The binder covers a mostly helical surface of the acyl carrier protein AcpXL, along with part of an adjoining loop. Exposed isoleucine, leucine, valine and methionine side chains lie here among several aspartates and glutamates, so the site is partly greasy and partly acidic.

The target sequence is: MVNRDAVMEYILSCLRETLENGPEVKPDSDLVNDLGLESIRVLDLLMKLEDEFDISIPINILLDVRTPEQLLNALIPHLEKAHGTL

The binder is an antibody Fv, which starts as: VH: EVQLVESGGGLVQPGGSLRLSCAASGFTFSDYDMNWVRQAPGKGLEWVGEISSKAWSYTTHYAESVKGRFTISRDDSKNSLYLQMNSLKTEDTAVYYCARLDLIETPDGYKVFGFDPWGQGTTVTVSS VL: DIVMTQTPLSLSVTPGQPASISCKSSQSFSKKQSKLLLNWVLQKPGQSPQRLIYELSKRASGVPDRFSGSGSGTDFTLKISRVEAEDVGVYYCMQFLSGKTFGQGTKLEIK

Predicted starting complex, target first:
């Protein structure tokens, strides 16, 4: 079942795998400043999200996204279009 | 025309320092991640490091072989990329290229065109 | 980081004959990852490297259609259907998924 908690859990798990032995990953961690992610790594995260939740994500949703929580909030319209109200 | 021109190479003794520059023209420099790639004599290509665009807060990443010794910086007002090399070793002898990561956003997603352009390279020789 | 292993490291080909270069990655790429993050680079004698194939199979501007890229998982291939004298140089596969790493290079020569 697709819900906000399941999507957040997936985002955090992908980030922890990417950052193996890196800093603690929290919903409010800054993807660039706290976690040091490069642009290609963020694109890879989006591709994993598209596959996991069967959605299409335009990259421009990332213009003002800095944290996993902000990413989840930006994804909500796309998730609801594909899966109905969360 | 999109161009990158490296400069600052030369002969340096082990333990010394050298600063390389890369001048960019023909594109909006601040929009792109920039990279350094090197090639030792008779050897293949080795990625050295990167500095992200303004949108990604100028974050740097380095190959393990240079971490702690090399520092990448940029000055977007001068369309310039820099590589500060400290504690140089003979293994650092190479031609050093700057390269732009050609990545664009489109309404339908993103396109990753790889490194384009590459500069002509500048030679660093670390020898006693 | 992902290690890219090329074979052969050297290739001597009669003009007009086909050539094939293999690149194997130390980690598997998903279908989407390979279509976005796998490149081929050519360095002609005395020149800087130049983009040859991007996004697994797409030819850069000016690259003849006798060049083709393909692959999936850990196995990637660059093919030249009919080698010409201008094709001499060193060919590198490259990936952007984990680090930015190149294969060792394959030197193509004309017999």
């Amino acid at each position: 079942m697709v819900n906000r908690d399941a999507v957040m859990e997936y985002i955090l798990s992908c980030l922890r795998e990417t950052l193996e032995n890196g800093p603690e990953v929290k919903p409010d961690s800054d993807l660039v400043n706290d976690l040091g992610l490069e642009s290609i790594r963020v694109l890879d995260l989006l591709m994993k999200l598209e596959d996991e939740f069967d959605i299409s994500i335009p990259i421009n949703i990332l213009l003002d996204v800095r944290t996993p929580e902000q990413l989840l909030n930006a994804l909500i319209p796309h998730l609801e279009k594909a899966h109905g109200t969360l | 025309e999109v161009q990158l021109v490296e400069s600052g190479g030369g002969l340096v003794q082990p333990g010394g320092s050298l600063r390389l520059s890369c001048a960019a023209s023909g594109f909006t420099f601040s929009d792109y991640d920039m990279n350094w790639v090197r090639q030792a004599p008779g050897k293949g290509l080795e990625w050295v490091g990167e500095i992200s665009s303004k949108a990604w807060s100028y974050t740097t990443h380095y190959a393990e072989s240079v971490k702690g010794r090399f520092t990448i910086s940029r000055d977007d007002s001068k369309n310039s990329l820099y590589l500060q090399m400290n504690s140089l070793k003979t293994e650092d002898t190479a031609v050093y290229y700057c390269a732009r990561l050609d990545l664009i956003e489109t309404p339908d997603g993103y396109k990753v065109f790889g490194f384009d352009p590459w500069g002509q390279g500048t030679t660093v020789t670390v020898s006693s | 980081d992902i290690v890219m292993t090329q074979t052969p490291l050297s290739l001597s080909v009669t003009p007009g004959q086909p050539a094939s270069i293999s690149c194997k990655s130390s980690q598997s790429f998903s279908k989407k990852q390979s279509k976005l993050l796998l490149n081929w680079v050519l360095q002609k004698p005395g020149q800087s490297p130049q983009r040859l194939i991007y996004e697994l199979s797409k030819r850069a501007s000016g690259v003849p259609d006798r060049f083709s890229g393909s692959g999936s998982g850990t196995d990637f291939t660059l093919k030249i259907s009919r080698v010409e004298a201008e094709d001499v140089g060193v060919y590198y596969c490259m990936q952007f998924l984990s680090g930015k790493t190149f294969g060792q290079g394959t030197k193509l020569e004309i017999k």

Binder residues carry the label HC for the heavy chain or LC for the light chain, and residues with neither label belong to the target. Numbering runs sequentially along each chain and follows no antibody scheme. Every structure and binding effect described here is predicted by computation, and none is measured. Each mutant is compared with the parent sequence, meaning the best design up to that point.

The first mutant combines HC E105→M and HC V112→L, both in CDR-H3, and computed binding goes up sharply. The old glutamate rests against target I59, while the methionine reaches L63 as well. At HC 112, valine only grazes I40 and L43, and leucine only grazes I40. Elsewhere, HC W56 gains contact with E38 and LC K32 with M47, while HC D33 loses its hydrogen bond to S39 and LC L37 eases off I40. A flexible, nonpolar side chain plausibly suits I59 and L63 better than a carboxylate does, but the substitutions arrive together, so neither can take the credit alone. Both are carried forward.

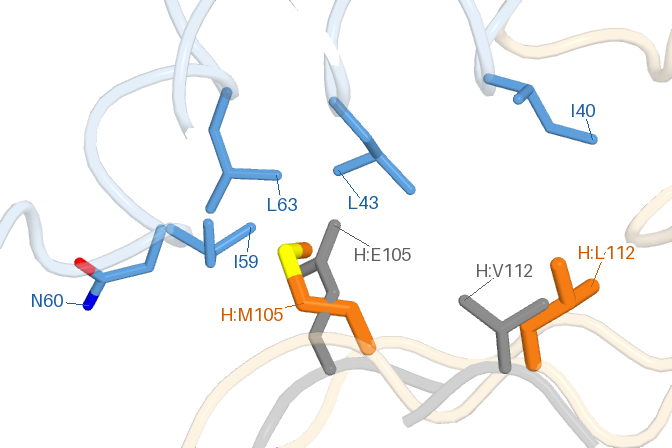
HC E105→M and HC V112→L near target I40, L43, I59 and L63, with old side chains in gray, new ones in orange and target residues in blue. Only one of the repeated predictions is pictured each time, with dashes for its possible hydrogen bonds; the text follows the consensus of the predictions, so the two can differ.

With LC Q33→L, in CDR-L1, predicted affinity is much lower. The glutamine forms a hydrogen bond with target D44, and once it is replaced the antibody cannot be placed reliably on the target. Leucine is similar in size but has no donor to offer a carboxylate, which suggests that polarity matters here. The parent sequence keeps its glutamine.

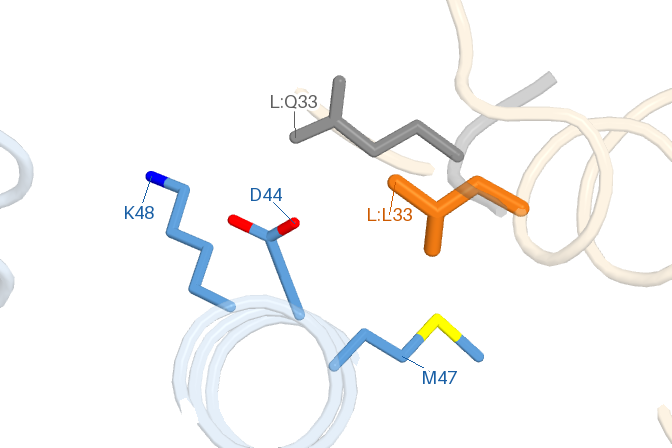
LC Q33→L beside target D44, M47 and K48.

LC L97→W, in CDR-L3, is expected to hurt badly. Either residue lies against target D44 and hydrogen-bonds to R41 through its own backbone, an interaction that needs no particular side chain. Farther away, HC D33 regains its bond to S39 and HC W56 loses contact with E38. These small changes do not explain so large a loss, although the bulky indole may be hard to accommodate. Leucine stays.

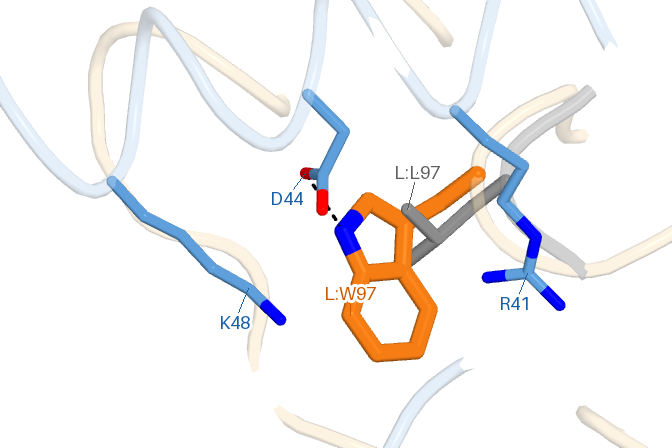
LC L97→W with target R41, D44 and K48.

Back in CDR-H3, computed binding goes down with HC M105→N. Asparagine still meets target I59 but no longer reaches L63; again HC D33 picks up S39 and HC W56 lets go of E38. Because this mutant changes HC 105 alone, it supports the inference that a long, nonpolar side chain fits this hydrophobic patch better than a polar one. Methionine is retained.

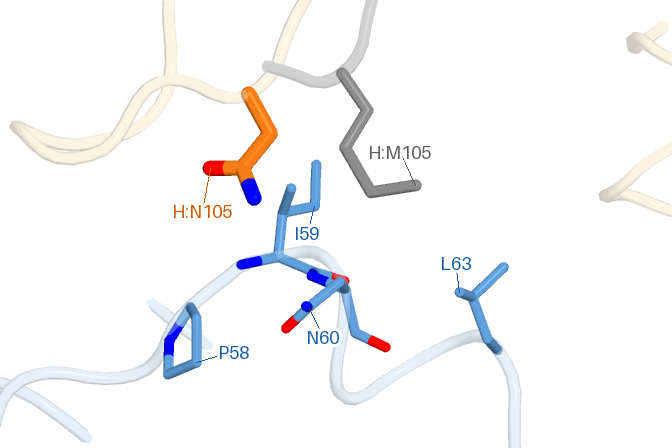
HC M105→N next to target P58, I59, N60 and L63.

Pairing HC W56→S in CDR-H2 with LC K100→I in CDR-L3 makes predicted affinity far lower. In the parent sequence, the tryptophan spreads across target V32, E38, S39 and V42, and the lysine forms a salt bridge with E38. The mutant has no dependable bound arrangement. It gives up a broad aromatic face and a complementary charge at once, and either loss, or both, could be responsible. Neither substitution is kept.

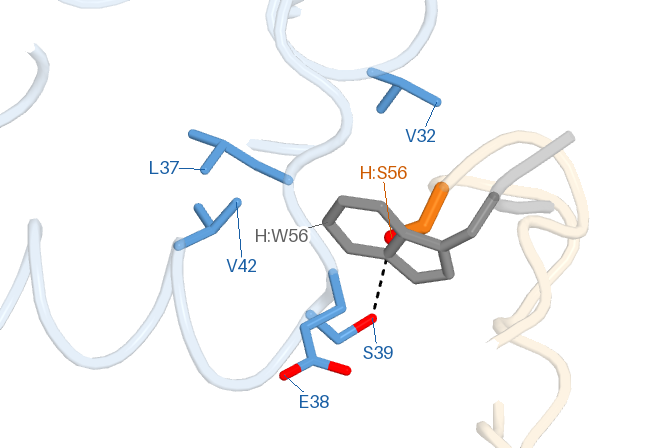
HC W56→S against target V32, L37, E38, S39 and V42.

HC S53→N, also in CDR-H2, is expected to help. Neither serine nor asparagine makes a lasting contact with the target, so the contacts leave the gain unexplained. An influence on the shape of the loop that carries HC W56 is conceivable, but that is conjecture. Asparagine becomes part of the parent sequence.

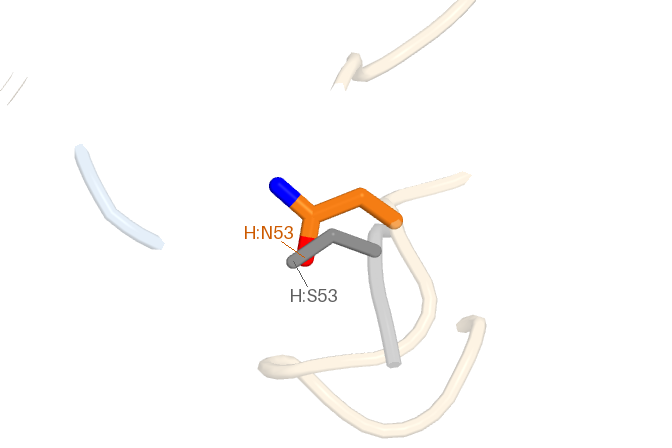
HC S53→N, with no target residue near enough to be drawn.

For HC Y110→F, in CDR-H3, predicted affinity is lower. The tyrosine sits on target L43 and I59. Phenylalanine keeps those contacts and adds M47, but HC M105 loses its contact with I59. The rings differ only by a hydroxyl, which may help position the ring or its neighbours, though no hydrogen bond from it to the target is seen. A substitution can gain contact locally and still cost the interface as a whole, and tyrosine remains.

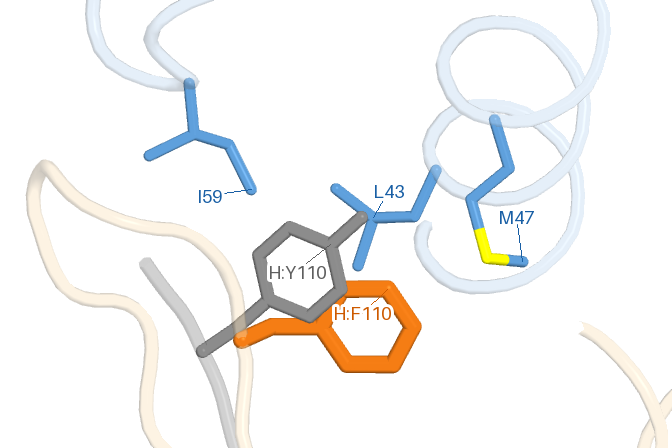
HC Y110→F alongside target L43, M47 and I59.

HC W56→H sends computed binding steeply down. Histidine still touches target V32, E38 and S39, but lacks the tryptophan's reach to V42. New contact between HC L103 and S39, and a backbone hydrogen bond from LC F96 to R41, do not compensate. The likely lesson is that a smaller, more polar ring cannot cover the valines as the indole does. The substitution is dropped.

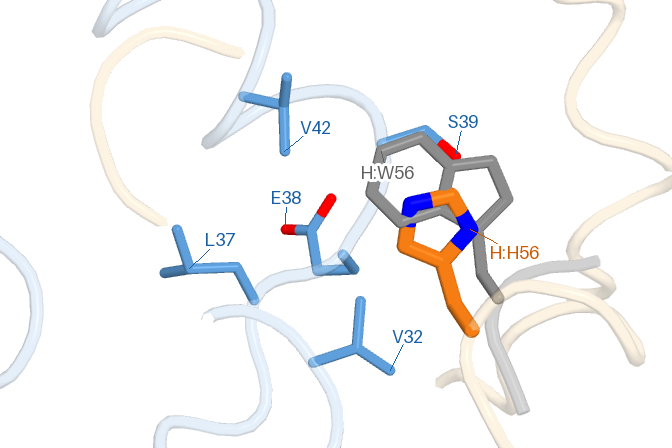
HC W56→H among target V32, L37, E38, S39 and V42.

Together, the CDR-L1 substitutions LC S30→Y and LC K32→H are expected to hurt severely. The serine merely brushes target D51, whereas the lysine lies along M47 and D51 and forms salt bridges with E50 and D51. No trustworthy placement emerges for the mutant. Histidine is shorter than lysine and mostly uncharged at neutral pH, so lost charge pairing is a reasonable suspect, but the added bulk of tyrosine cannot be ruled out. The parent sequence is unchanged.

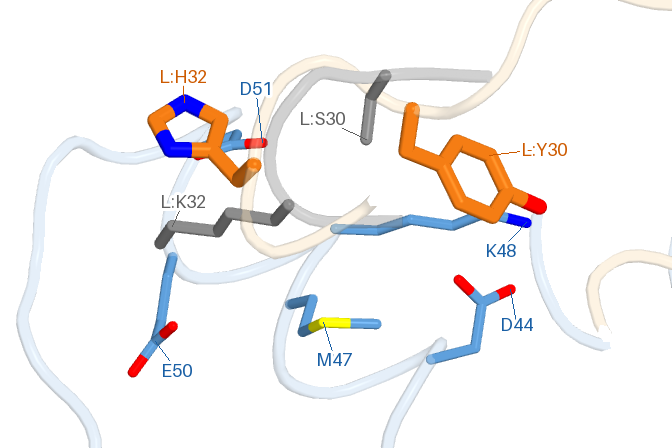
LC S30→Y and LC K32→H, laid onto the pose of the parent sequence, near target D44, M47, K48, E50 and D51.

Computed binding goes down with HC S57→T in CDR-H2. The serine, which bonds to target R66 in the starting design, hydrogen-bonds to N33 in the current parent sequence. Threonine only skims V32, N33 and R66. HC W56 also loses contact with E38, although HC L103 gains L43, LC Q33 settles against D44 and HC D33 is no longer close to the like-charged E38. Threonine still has a hydroxyl, so its extra methyl group may keep that hydroxyl from lining up with a partner. Serine is kept.

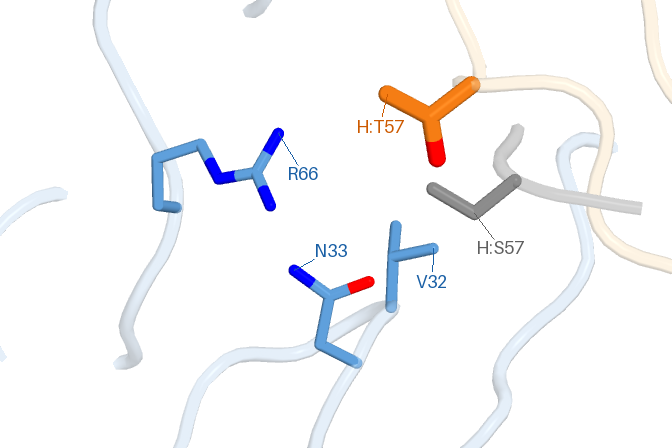
HC S57→T close to target V32, N33 and R66.

When LC K32→L is made alone, predicted affinity is far lower. The lysine's contact with target M47 and its salt bridges to E50 and D51 give way to a complex too uncertain to interpret. Leucine could in principle lie against a methionine, but it cannot pair with carboxylates. Read alongside the earlier mutant with histidine here, this points to a need for a long, positively charged side chain, and lysine stays.

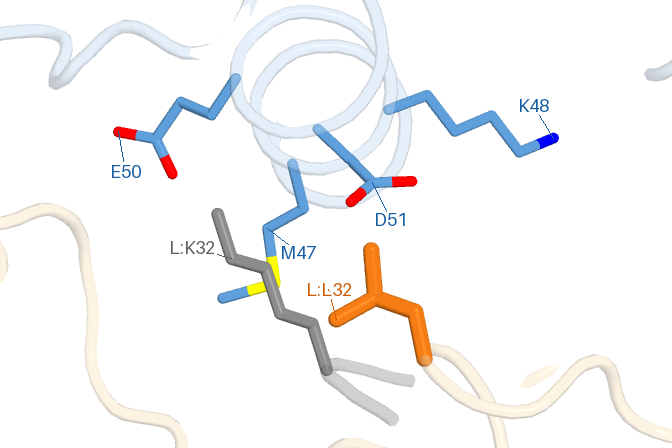
LC K32→L facing target M47, K48, E50 and D51.

LC L37→Q, farther along CDR-L1, is expected to hurt a great deal. The leucine has only glancing contact with target I40 and M47, yet the glutamine mutant finds no convincing pose. Such light contact does not account for the size of the effect. Perhaps leucine supports the surrounding loops, or an amide is poorly tolerated beside these nonpolar residues. Glutamine is not carried forward.

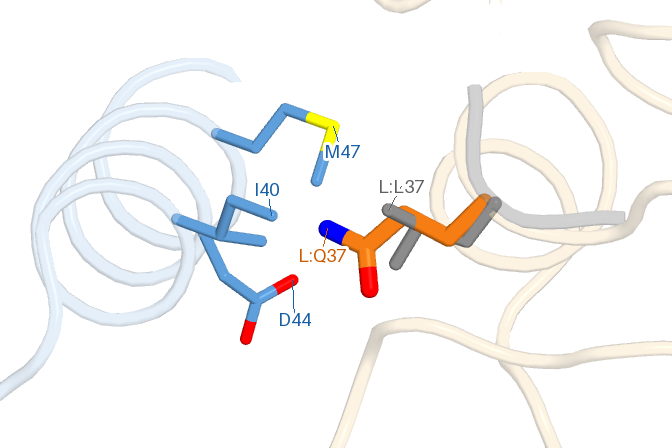
LC L37→Q near target I40, D44 and M47.

With HC W56→N, computed binding goes down by a wide margin. Asparagine keeps contact with target V32 and forms a hydrogen bond to S39, but the tryptophan's packing against E38, S39 and V42 is gone. Every smaller residue tried here appears in a mutant with much lower predicted affinity, which suggests that broad coverage is worth more than a new polar bond. Tryptophan holds its place.

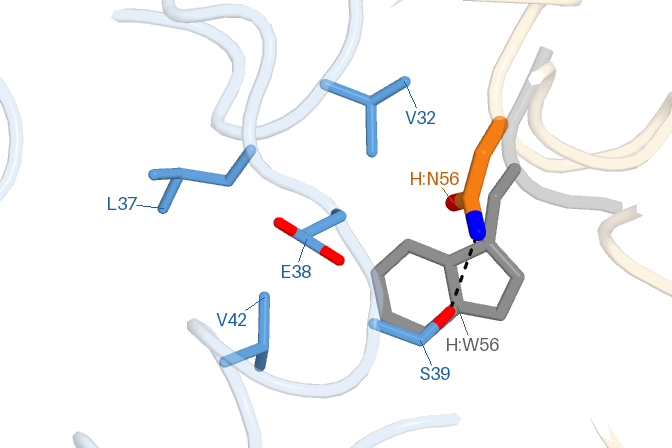
HC W56→N with target V32, L37, E38, S39 and V42.

Predicted affinity is much lower after LC Q33→H. The hydrogen bond to target D44 disappears, histidine leans on K48 instead, and the antibody shifts on the target. Across the interface, HC W56 leaves V32 and E38 for L43 and L62, while HC D33 moves away from E38 and bonds to S39. Since neither leucine nor histidine stands in for glutamine, polarity alone seems insufficient, and the reach and geometry of the amide probably matter too. The parent sequence stands.

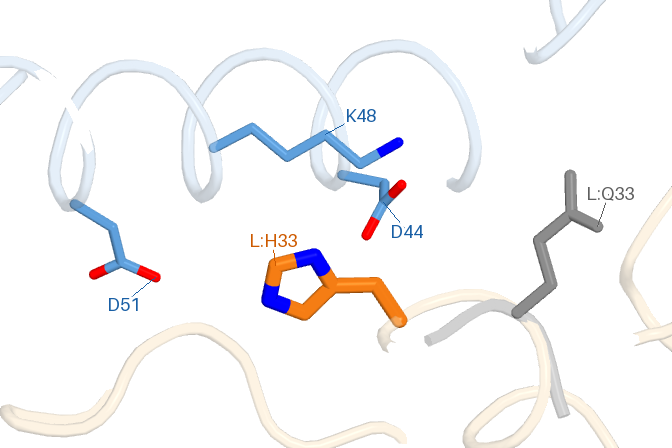
LC Q33→H near target D44, K48 and D51, with the old binder laid onto the new pose.

HC G109→I, in CDR-H3, makes computed binding go up. Like the glycine, isoleucine has only marginal contact with target I59, and the contact gained lies elsewhere, between the backbone of LC F96 and R41. That hydrogen bond also appears with HC W56→H, so it is no guarantee of improvement. Replacing flexible glycine with a branched residue may steady the loop, but the contacts do not establish this. Isoleucine joins the parent sequence.

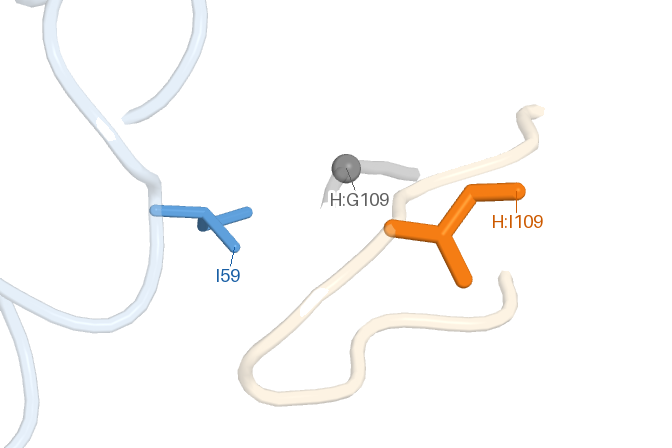
HC G109→I beside target I59.

In CDR-H2, HC S52→Y is expected to hurt greatly. The serine just reaches target E38, and with tyrosine the bound position becomes uncertain. A large ring may crowd the place where this CDR meets the target's loop, though without a reliable structure that remains an inference. Serine is retained.

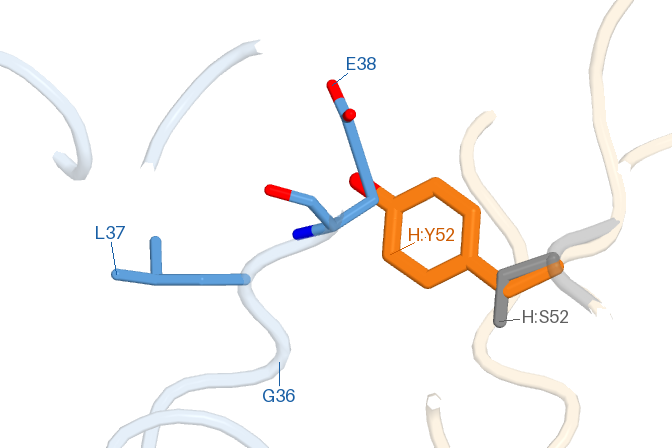
HC S52→Y, laid onto the pose of the parent sequence, next to target G36, L37 and E38.

The best design of the series carries HC S53→N, HC E105→M, HC G109→I and HC V112→L, with the light chain unchanged. Its predicted affinity is far higher than that of the starting design, and its interface is modelled with confidence.

Its sequence is: VH: EVQLVESGGGLVQPGGSLRLSCAASGFTFSDYDMNWVRQAPGKGLEWVGEISNKAWSYTTHYAESVKGRFTISRDDSKNSLYLQMNSLKTEDTAVYYCARLDLIMTPDIYKLFGFDPWGQGTTVTVSS VL: DIVMTQTPLSLSVTPGQPASISCKSSQSFSKKQSKLLLNWVLQKPGQSPQRLIYELSKRASGVPDRFSGSGSGTDFTLKISRVEAEDVGVYYCMQFLSGKTFGQGTKLEIK

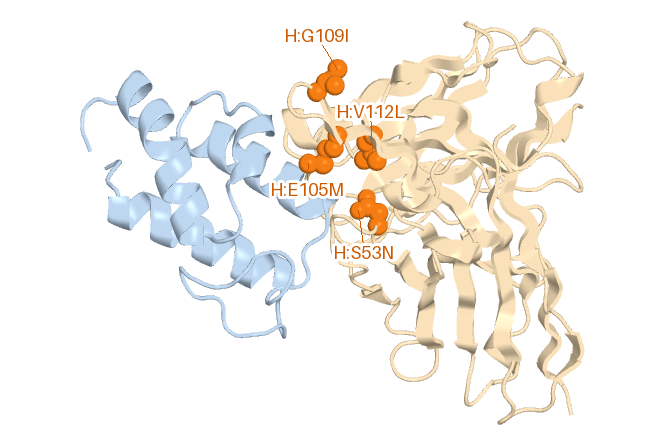
The whole final complex, with the target in pale blue, the binder in pale orange and the side chains that differ from the start as orange spheres.

Against this target, the predictions favor nonpolar coverage of the hydrophobic surface together with well-placed partners for the acidic residues. The coverage comes from a broad tryptophan at HC 56 over V32 and V42, and from methionine at HC 105 and tyrosine at HC 110, which both lie on L43 and I59 in the best design. HC L101, HC L112 and LC F96 gather around I40, and LC L36 meets M47. The favored polar partners are lysine at LC 32 for E50 and D51, glutamine at LC 33 for D44 and a small serine at HC 57 for N33, while the CDR-L3 backbone holds R41.

Where direct contact is slight or absent, the predictions prefer asparagine at HC 53, isoleucine at HC 109 and leucine at LC 37. They argue against shrinking HC W56, removing the charge of LC K32, putting a short polar residue at HC 105, or introducing large aromatic rings at HC 52 or LC 97. Even substitutions that look mild, such as threonine at HC 57, phenylalanine at HC 110 and histidine at LC 33, are expected to hurt.